This site asks a binder to cover exposed nonpolar side chains while accommodating the charged groups scattered among them, on a surface built from strands, loops and helices. The target is a bacterial Nudix hydrolase domain-containing protein, and the binder is a 94-residue minibinder.

Target sequence: MRHRVCAALIEEEQILMVELHTPSRTFWTLPGGGVENGETKEQAVVREVLEETHLHVTIERQLYEISINKGTETCFLVQRVANSAAPRLGIDPELPFDQQELRAVRFRPLKDLQDDPQIARLFTLL

Starting binder sequence: NELLSAKLIILDEDVGDKLKYLVEVFDEDNEEIFEVEDDSDELDLPELEKGKTYVVFIWFFDDETNDMSIIFARLRADGDNELTVDKADAKLRR

Modelled complex:
Amino acid sequence: MRHRVCAALIEEEQILMVELHTPSRTFWTLPGGGVENGETKEQAVVREVLEETHLHVTIERQLYEISINKGTETCFLVQRVANSAAPRLGIDPELPFDQQELRAVRFRPLKDLQDDPQIARLFTLL
Amino acid sequence: NELLSAKLIILDEDVGDKLKYLVEVFDEDNEEIFEVEDDSDELDLPELEKGKTYVVFIWFFDDETNDMSIIFARLRADGDNELTVDKADAKLRR
């Protein structure tokens, strides 16, 4: 069983996203990643947001959980802790610079994302 | 109102890969009317009311990469409602 988490951080009708670059494609997605041994899904999403965006967040509630075959993805609505600085791109210290997958982080307007499958799924819940 | 047949067709280029997906269908009021996990390249969707628009989410899981991916589609029920999607177009959710 493999568990992944992601975070919806929504402020002023914008949502925090990261841009990933893989060998096959470049795309925007929600901050997130795999749940590690010894941590809860809640701990994982807070850790991933911190690692990828340098923001400290708290969980407001779970938005969805999808399980298919051996995989599970859980999405949480999160809030930035008070007096947080602007988001900053996280760096994976185990990878060389030219192999970094994260390329950008920013808030993106929800109204521009109505056809994004990930964001469209959130719209059924908000 | 007239109820119409509907079908999902999934194109998958990877010969030999096991197809695994979950389909969710929502009506115009954002109510989920269908949720099914399946592995066939064709799936009968629920009967739809003519003239209504539905949203369909198809979630895929890749056993080798542990990645999930998702397709979003809108389907206006009219005539023969065959929704064809290509798995290669799915948005990666890594």
């Amino acid at each position: 069983m493999r568990h992944r988490v992601c975070a919806a951080l929504i402020e002023e009708e914008q949502i925090l996203m990261v841009e990933l670059h893989t060998p096959s494609r470049t795309f925007w997605t929600l901050p997130g990643g795999g749940v590690e041994n010894g941590e809860t899904k809640e701990q994982a999403v807070v850790r991933e947001v911190l690692e990828e965006t340098h923001l400290h967040v708290t969980i407001e509630r779970q938005l969805y959980e999808i399980s298919i075959n051996k995989g599970t993805e859980t999405c949480f609505l999160v809030q930035r802790v008070a007096n947080s600085a602007a988001p900053r791109l996280g760096i994976d210290p185990e990878l060389p610079f030219d192999q970094q997958e994260l390329r950008a982080v920013r808030f993106r307007p929800l109204k521009d994302l109505q056809d994004d499958p990930q964001i469209a799924r959130l719209f059924t819940l908000l | 109102n007239e109820l119409l047949s509907a079908k999902l067709i999934i194109l998958d280029e990877d010969v030999g890969d096991k197809l695994k997906y979950l389909v969710e269908v929502f009506d115009e009021d954002n109510e989920e009317i269908f949720e099914v996990e399946d592995d066939s390249d064709e799936l009968d969707l629920p009967e739809l009311e003519k003239g209504k628009t539905y949203v369909v989410f198809i979630w895929f899981f890749d056993d080798e990469t542990n990645d999930m991916s998702i397709i979003f589609a809108r389907l206006r029920a009219d005539g023969d409602n065959e929704l064809t999607v290509d798995k290669a177009d799915a948005k990666l959710r890594r």

All structures and binding effects here come from computed models of the complex, not from measurements. Each design is compared with the parent sequence, meaning the best one so far.

## Design 1: positions 61 and 93

Q: The binder's Phe61 rests on the target from Ile68 to Gly71, while its Arg93 forms a salt bridge with target Glu73 and hydrogen bonds with Tyr64 and Gln118. Does swapping Phe61 to Trp and Arg93 to Lys improve predicted binding?

A: No, predicted binding is far worse, and no reliable complex emerges. Both swaps keep the chemical class but change the shape, and their effects cannot be separated here.

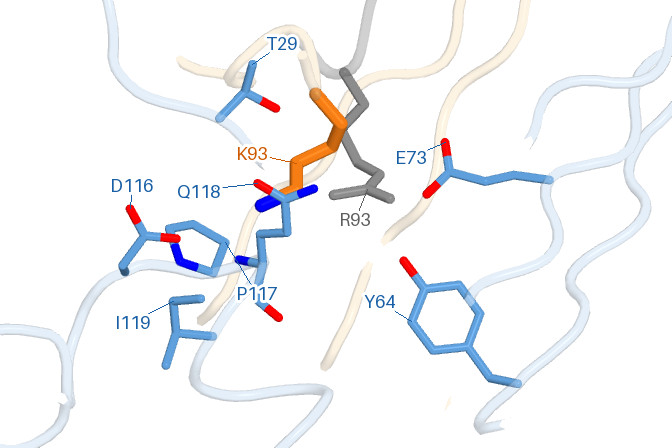
Arg93 to Lys overlaid on the parent pose, with the old side chain gray, the new one orange, and target residues including Tyr64, Glu73 and Gln118 blue. The close-ups each come from a single predicted structure, whose polar contacts are dashed; the text counts only contacts that most of the models share.

## Design 2: position 90

Q: In the binder's tail, the backbone of Ala90 hydrogen-bonds to target Arg25. Does Ala90 to Val help or harm?

A: It harms predicted binding severely, leaving the binder's placement uncertain. Branched valine may disfavor the backbone shape needed here, though no contact confirms this.

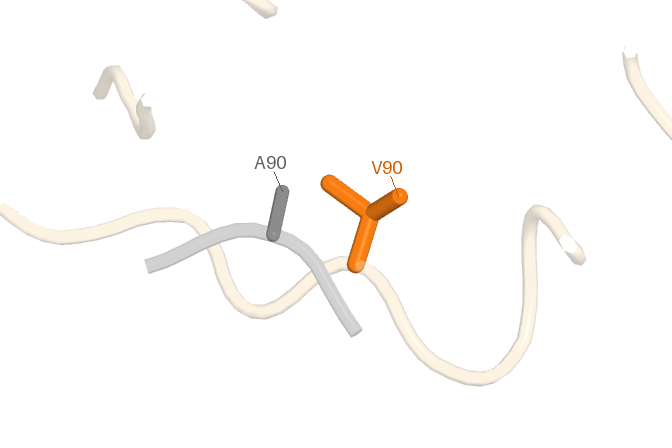
Ala90 to Val overlaid on the parent pose, with no target residue near enough to draw.

## Design 3: positions 57 and 93

Q: Binder Phe57 lies against a target helix at Ala120, Arg121 and Thr124, and Arg93 meets target Tyr64, Glu73 and Gln118. What is predicted for Phe57 to Gln with Arg93 to Asn?

A: Decline, and a steep one. The modelled complex is unreliable. Losing aromatic cover over the helix is a plausible cause, but either swap could contribute.

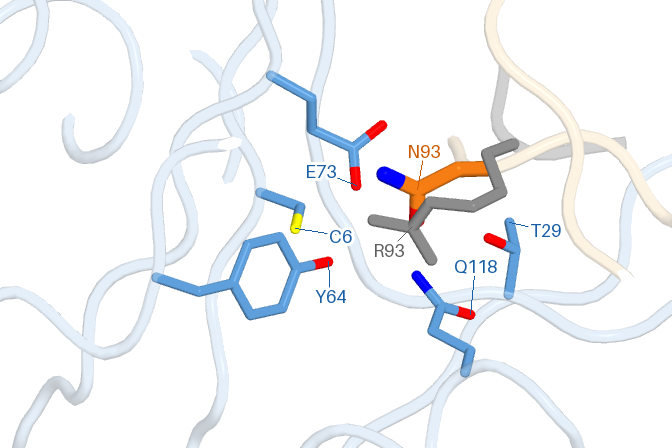
Arg93 to Asn overlaid on the parent pose, near target Tyr64, Glu73 and Gln118.

## Design 4: positions 22 and 63

Q: The binder's strand residue Leu22 only grazes target Ser67 and Ile68, and its loop residue Asp63 hydrogen-bonds to target Asn69. Is Leu22 to Phe with Asp63 to Gly an upgrade or a downgrade?

A: A predicted downgrade. Phe22 settles against target Ile66 and Ile68, but Gly63 makes no lasting contact. Binder Lys20 also loses target Asn69, and binder Phe61 loses target Lys70. A looser hold on this target loop may outweigh the added packing.

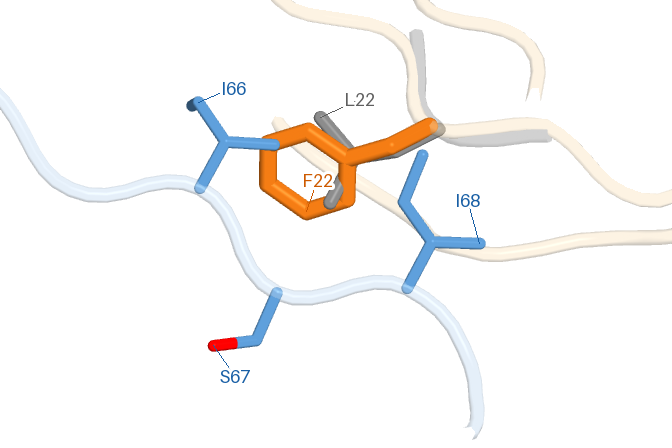
Leu22 to Phe beside target Ile66, Ser67 and Ile68.

## Design 5: positions 24 and 70

Q: On the binder's strands, Glu24 forms a salt bridge with target Arg121, and Ile70 touches target Pro117. Do Glu24 to Arg and Ile70 to Arg make binding better?

A: No, it is predicted to be much worse, with no convincing bound arrangement. One swap would face Arg121 with a like charge and the other would put charge on a nonpolar contact, so either could be responsible.

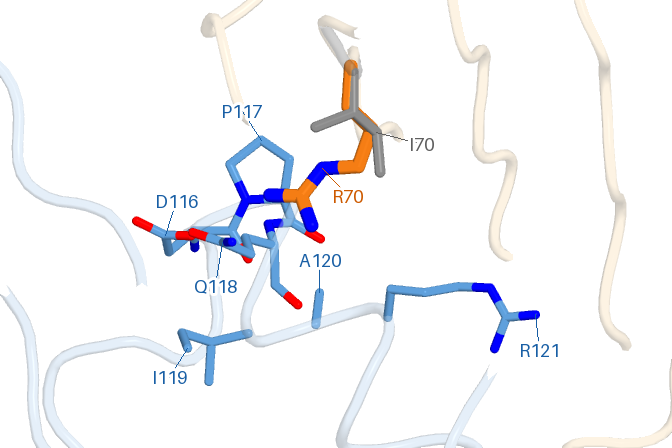
Ile70 to Arg overlaid on the parent pose, near target Pro117, Ala120 and Arg121.

## Design 6: arginine at position 59

Q: Trp59, on the binder's fifth strand, spans target Tyr64, Ile66 and Arg121. Does Trp59 to Arg help or harm?

A: It greatly harms predicted binding, and the binder finds no dependable position. The broad ring probably links the target's strand and helix in a way that a flexible cation, close to Arg121, cannot.

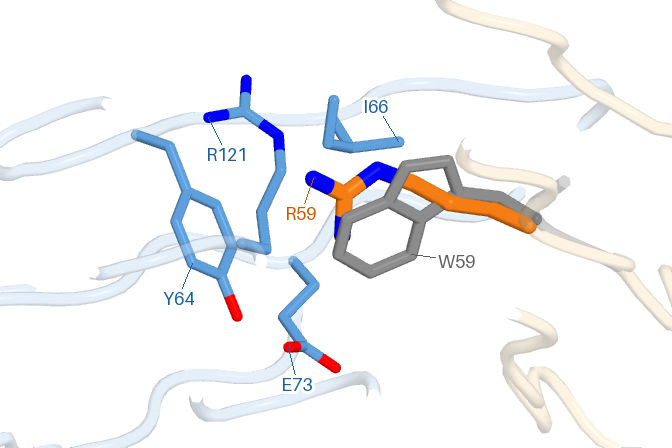
Trp59 to Arg overlaid on the parent pose, among target Tyr64, Ile66, Glu73 and Arg121.

## Design 7: isoleucine at position 59

Q: Swapping binder Trp59 to Ile changes the same contact with target Tyr64, Ile66 and Arg121. What verdict describes the predicted effect?

A: Decline, again a large one without a trustworthy complex. Since nonpolar isoleucine fares badly as well as arginine, the ring's size and flat shape seem to matter.

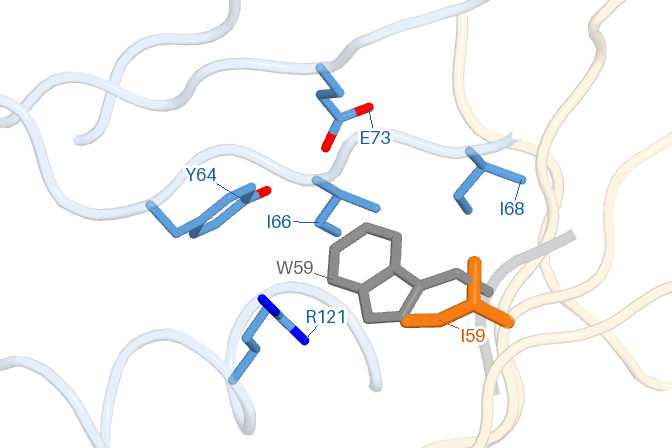
Trp59 to Ile with target Tyr64, Ile66, Ile68 and Arg121.

## Design 8: position 26

Q: Phe26, on the binder's second strand, leans on Thr124 of the target helix. Is Phe26 to His an upgrade or a downgrade?

A: A large predicted downgrade. His26 still touches Thr124, and the backbone of binder Asn66 gains a hydrogen bond to target Arg2, so the contacts do not explain the drop. Perhaps the smaller, more polar ring covers the helix less well.

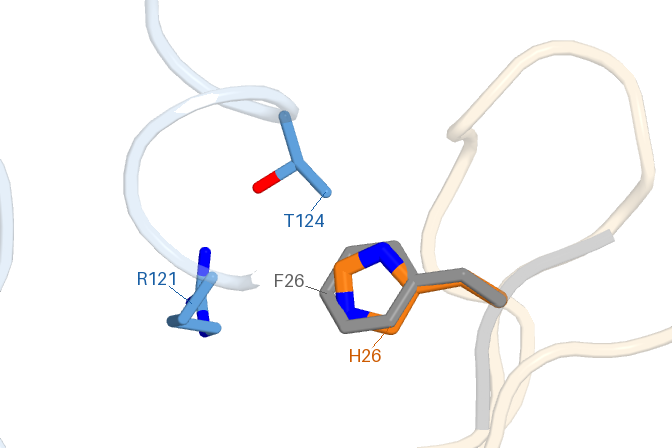
Phe26 to His beside target Arg121 and Thr124.

## Design 9: positions 66 and 94

Q: Binder Asn66, on the sixth strand, touches target Arg2 and hydrogen-bonds through its backbone to Arg4, while the binder's terminal Arg94 rests on target Leu20. Do Asn66 to Asp and Arg94 to Glu improve binding?

A: Yes, predicted binding goes up, and both swaps enter the parent sequence. Asp66 keeps the Arg2 contact, and the backbone bond to Arg4 now comes from Glu94. Added negative charge may suit these target arginines, although Glu94 also sits near the like-charged target Glu101. Neither swap can be credited alone.

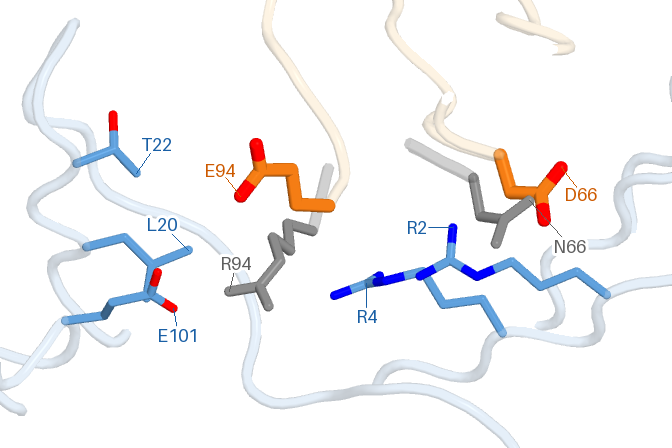
Asn66 to Asp and Arg94 to Glu with target Arg2, Arg4, Leu20 and Glu101.

## Design 10: lysine at position 72

Q: Phe72, on the binder's sixth strand, covers target Asp115, Pro117 and Ala120. Does Phe72 to Lys help or harm?

A: It harms predicted binding badly, and no credible complex forms. Lysine could in principle pair with Asp115, but it probably cannot replace a ring lying over proline and alanine.

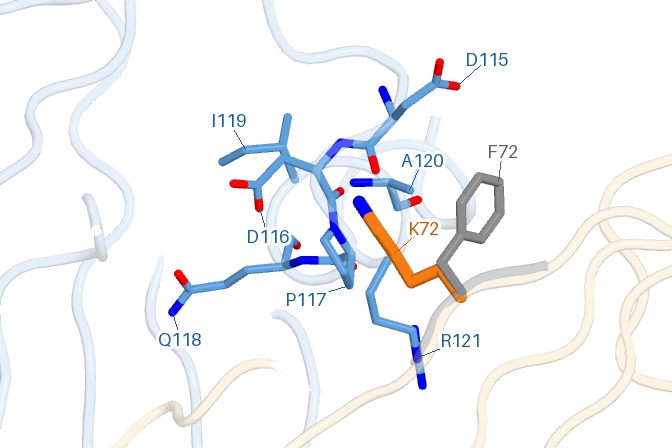
Phe72 to Lys overlaid on the parent pose, near target Asp115, Pro117 and Ala120.

## Design 11: position 70

Q: Binder Ile70 sits against Pro117 at the start of the target helix. What is the predicted effect of Ile70 to Val?

A: None, or nearly so. Val70 still reaches Pro117, suggesting that isoleucine's extra carbon adds little. The parent sequence keeps Ile70.

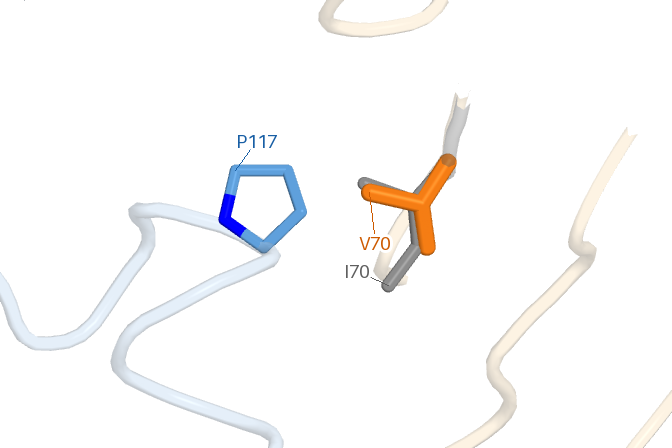
Ile70 to Val beside target Pro117.

## Design 12: isoleucine at position 72

Q: Swapping binder Phe72 to Ile puts a branched side chain where the ring meets target Asp115, Pro117 and Ala120. Upgrade or downgrade?

A: A major predicted downgrade, with the binding geometry unresolved. Taken with the lysine result, this suggests that the patch needs phenylalanine's reach and flat face as well as its nonpolar character.

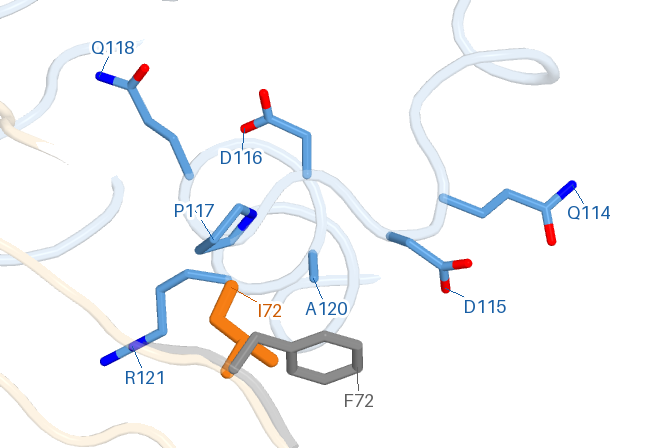
Phe72 to Ile overlaid on the parent pose, near target Asp115, Pro117 and Ala120.

## Design 13: positions 66 and 91

Q: Binder Asp66 touches target Arg2. In the tail, Lys91 forms a salt bridge with target Asp116, lies against Pro117, and hydrogen-bonds to Gln118 and the Trp28 backbone. Do Asp66 to Glu and Lys91 to Arg improve binding?

A: No, predicted binding falls sharply, and the binder cannot be placed reliably. Both charges are preserved, so geometry is the likely problem. Arginine may not fit lysine's polar network, but the longer Glu66 could also contribute.

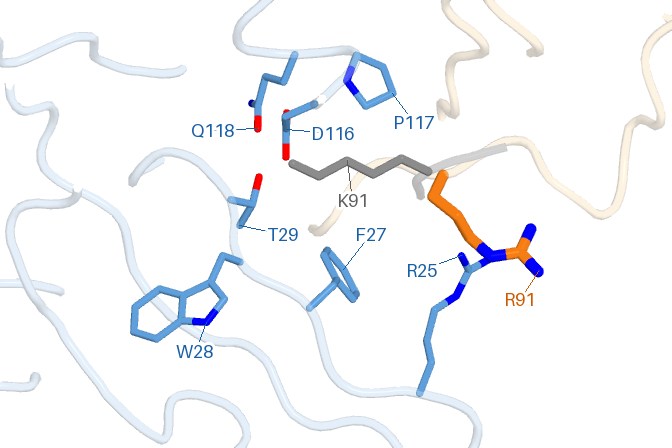
Lys91 to Arg overlaid on the parent pose, near target Trp28, Asp116, Pro117 and Gln118.

## Design 14: position 61

Q: Phe61, on the binder's fifth strand, lies along target Ile68, Asn69, Lys70 and Gly71. Does Phe61 to Trp alone help or harm?

A: It harms predicted binding. Trp61 holds Asn69 through Gly71 and reaches target Arg2 but loses Ile68, while binder Met68 gains target Thr72. The bulkier ring seems to give up a useful nonpolar contact, which may also have played a part in design 1.

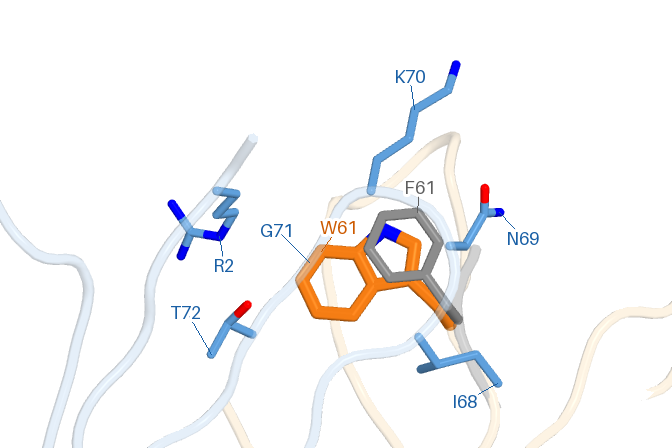
Phe61 to Trp with target Arg2 and Ile68 through Thr72.

## Design 15: positions 26 and 67

Q: In the current parent sequence, Phe26 touches target Arg121 and Thr124, while the binder's strand residue Asp67 has no consistent target partner. What word sums up Phe26 to Glu with Asp67 to Gln?

A: Decline, predicted to be large, with no well-defined complex. Losing Phe26 is the likelier cause given the histidine result, though this pair does not isolate it.

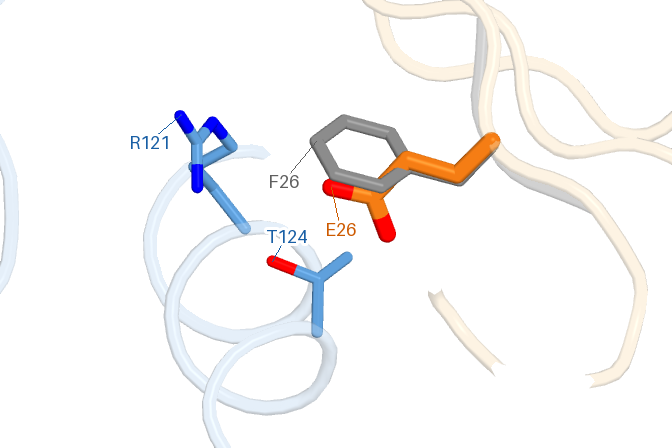
Phe26 to Glu overlaid on the parent pose, beside target Arg121 and Thr124.

## Design 16: position 93

Q: Binder Arg93 now forms a salt bridge with target Glu73, rests on Gln118 and hydrogen-bonds through its backbone to Arg4. Is Arg93 to Leu an upgrade or a downgrade?

A: A large predicted upgrade, and the swap is kept. Leu93 retains only the Gln118 contact, but binder Met68 gains target Gly71 and Thr72, and binder Lys91 gains target Thr29. A compact nonpolar side chain may avoid the cost of stripping water from a polar group and let its neighbors settle closer. Lysine and asparagine would not offer that benefit, though both appear only alongside other swaps.

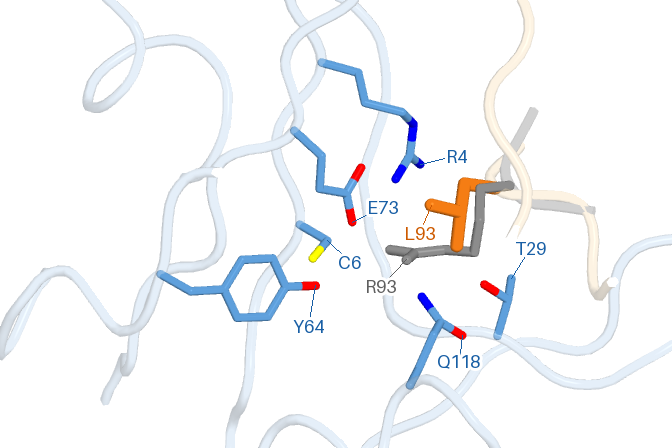
Arg93 to Leu among target Arg4, Thr29, Tyr64, Glu73 and Gln118.

## What this target wants

Design 16 is the best overall. It carries Asn66 to Asp, Arg93 to Leu and Arg94 to Glu, has a confidently modelled interface, and is predicted to bind far better than the start.

Final binder sequence: NELLSAKLIILDEDVGDKLKYLVEVFDEDNEEIFEVEDDSDELDLPELEKGKTYVVFIWFFDDETDDMSIIFARLRADGDNELTVDKADAKLLE

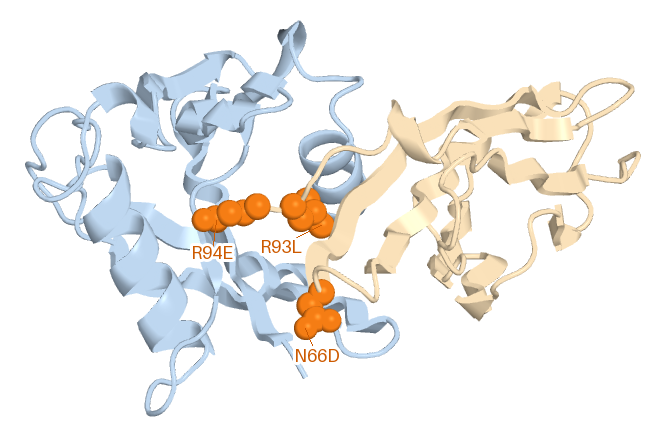
The final complex, with the target pale blue, the binder pale orange, and side chains that differ from the start as orange spheres.

The predictions favor a binder sheet bearing well-fitted aromatic rings. Phe26, Phe57 and Phe72 cover the target helix from Pro117 to Thr124, Trp59 reaches between that helix and target Tyr64 and Ile66, and Phe61 lies along target Ile68 to Gly71. Binder position 70 accepts either isoleucine or valine. Around this core, binder Glu24, Asp63 and Arg74 pair with target Arg121, Asn69 and Asp115, respectively, though none is tested alone.

In the binder's tail, the models favor small Ala90, Lys91 in its polar network and nonpolar Leu93, with acidic Glu94 and the sheet's Asp66 supported only as a pair. They disfavor replacing the core rings with polar, charged or smaller branched side chains, enlarging position 61 or 90, and assuming that a swap is safe because it keeps its charge or chemical class.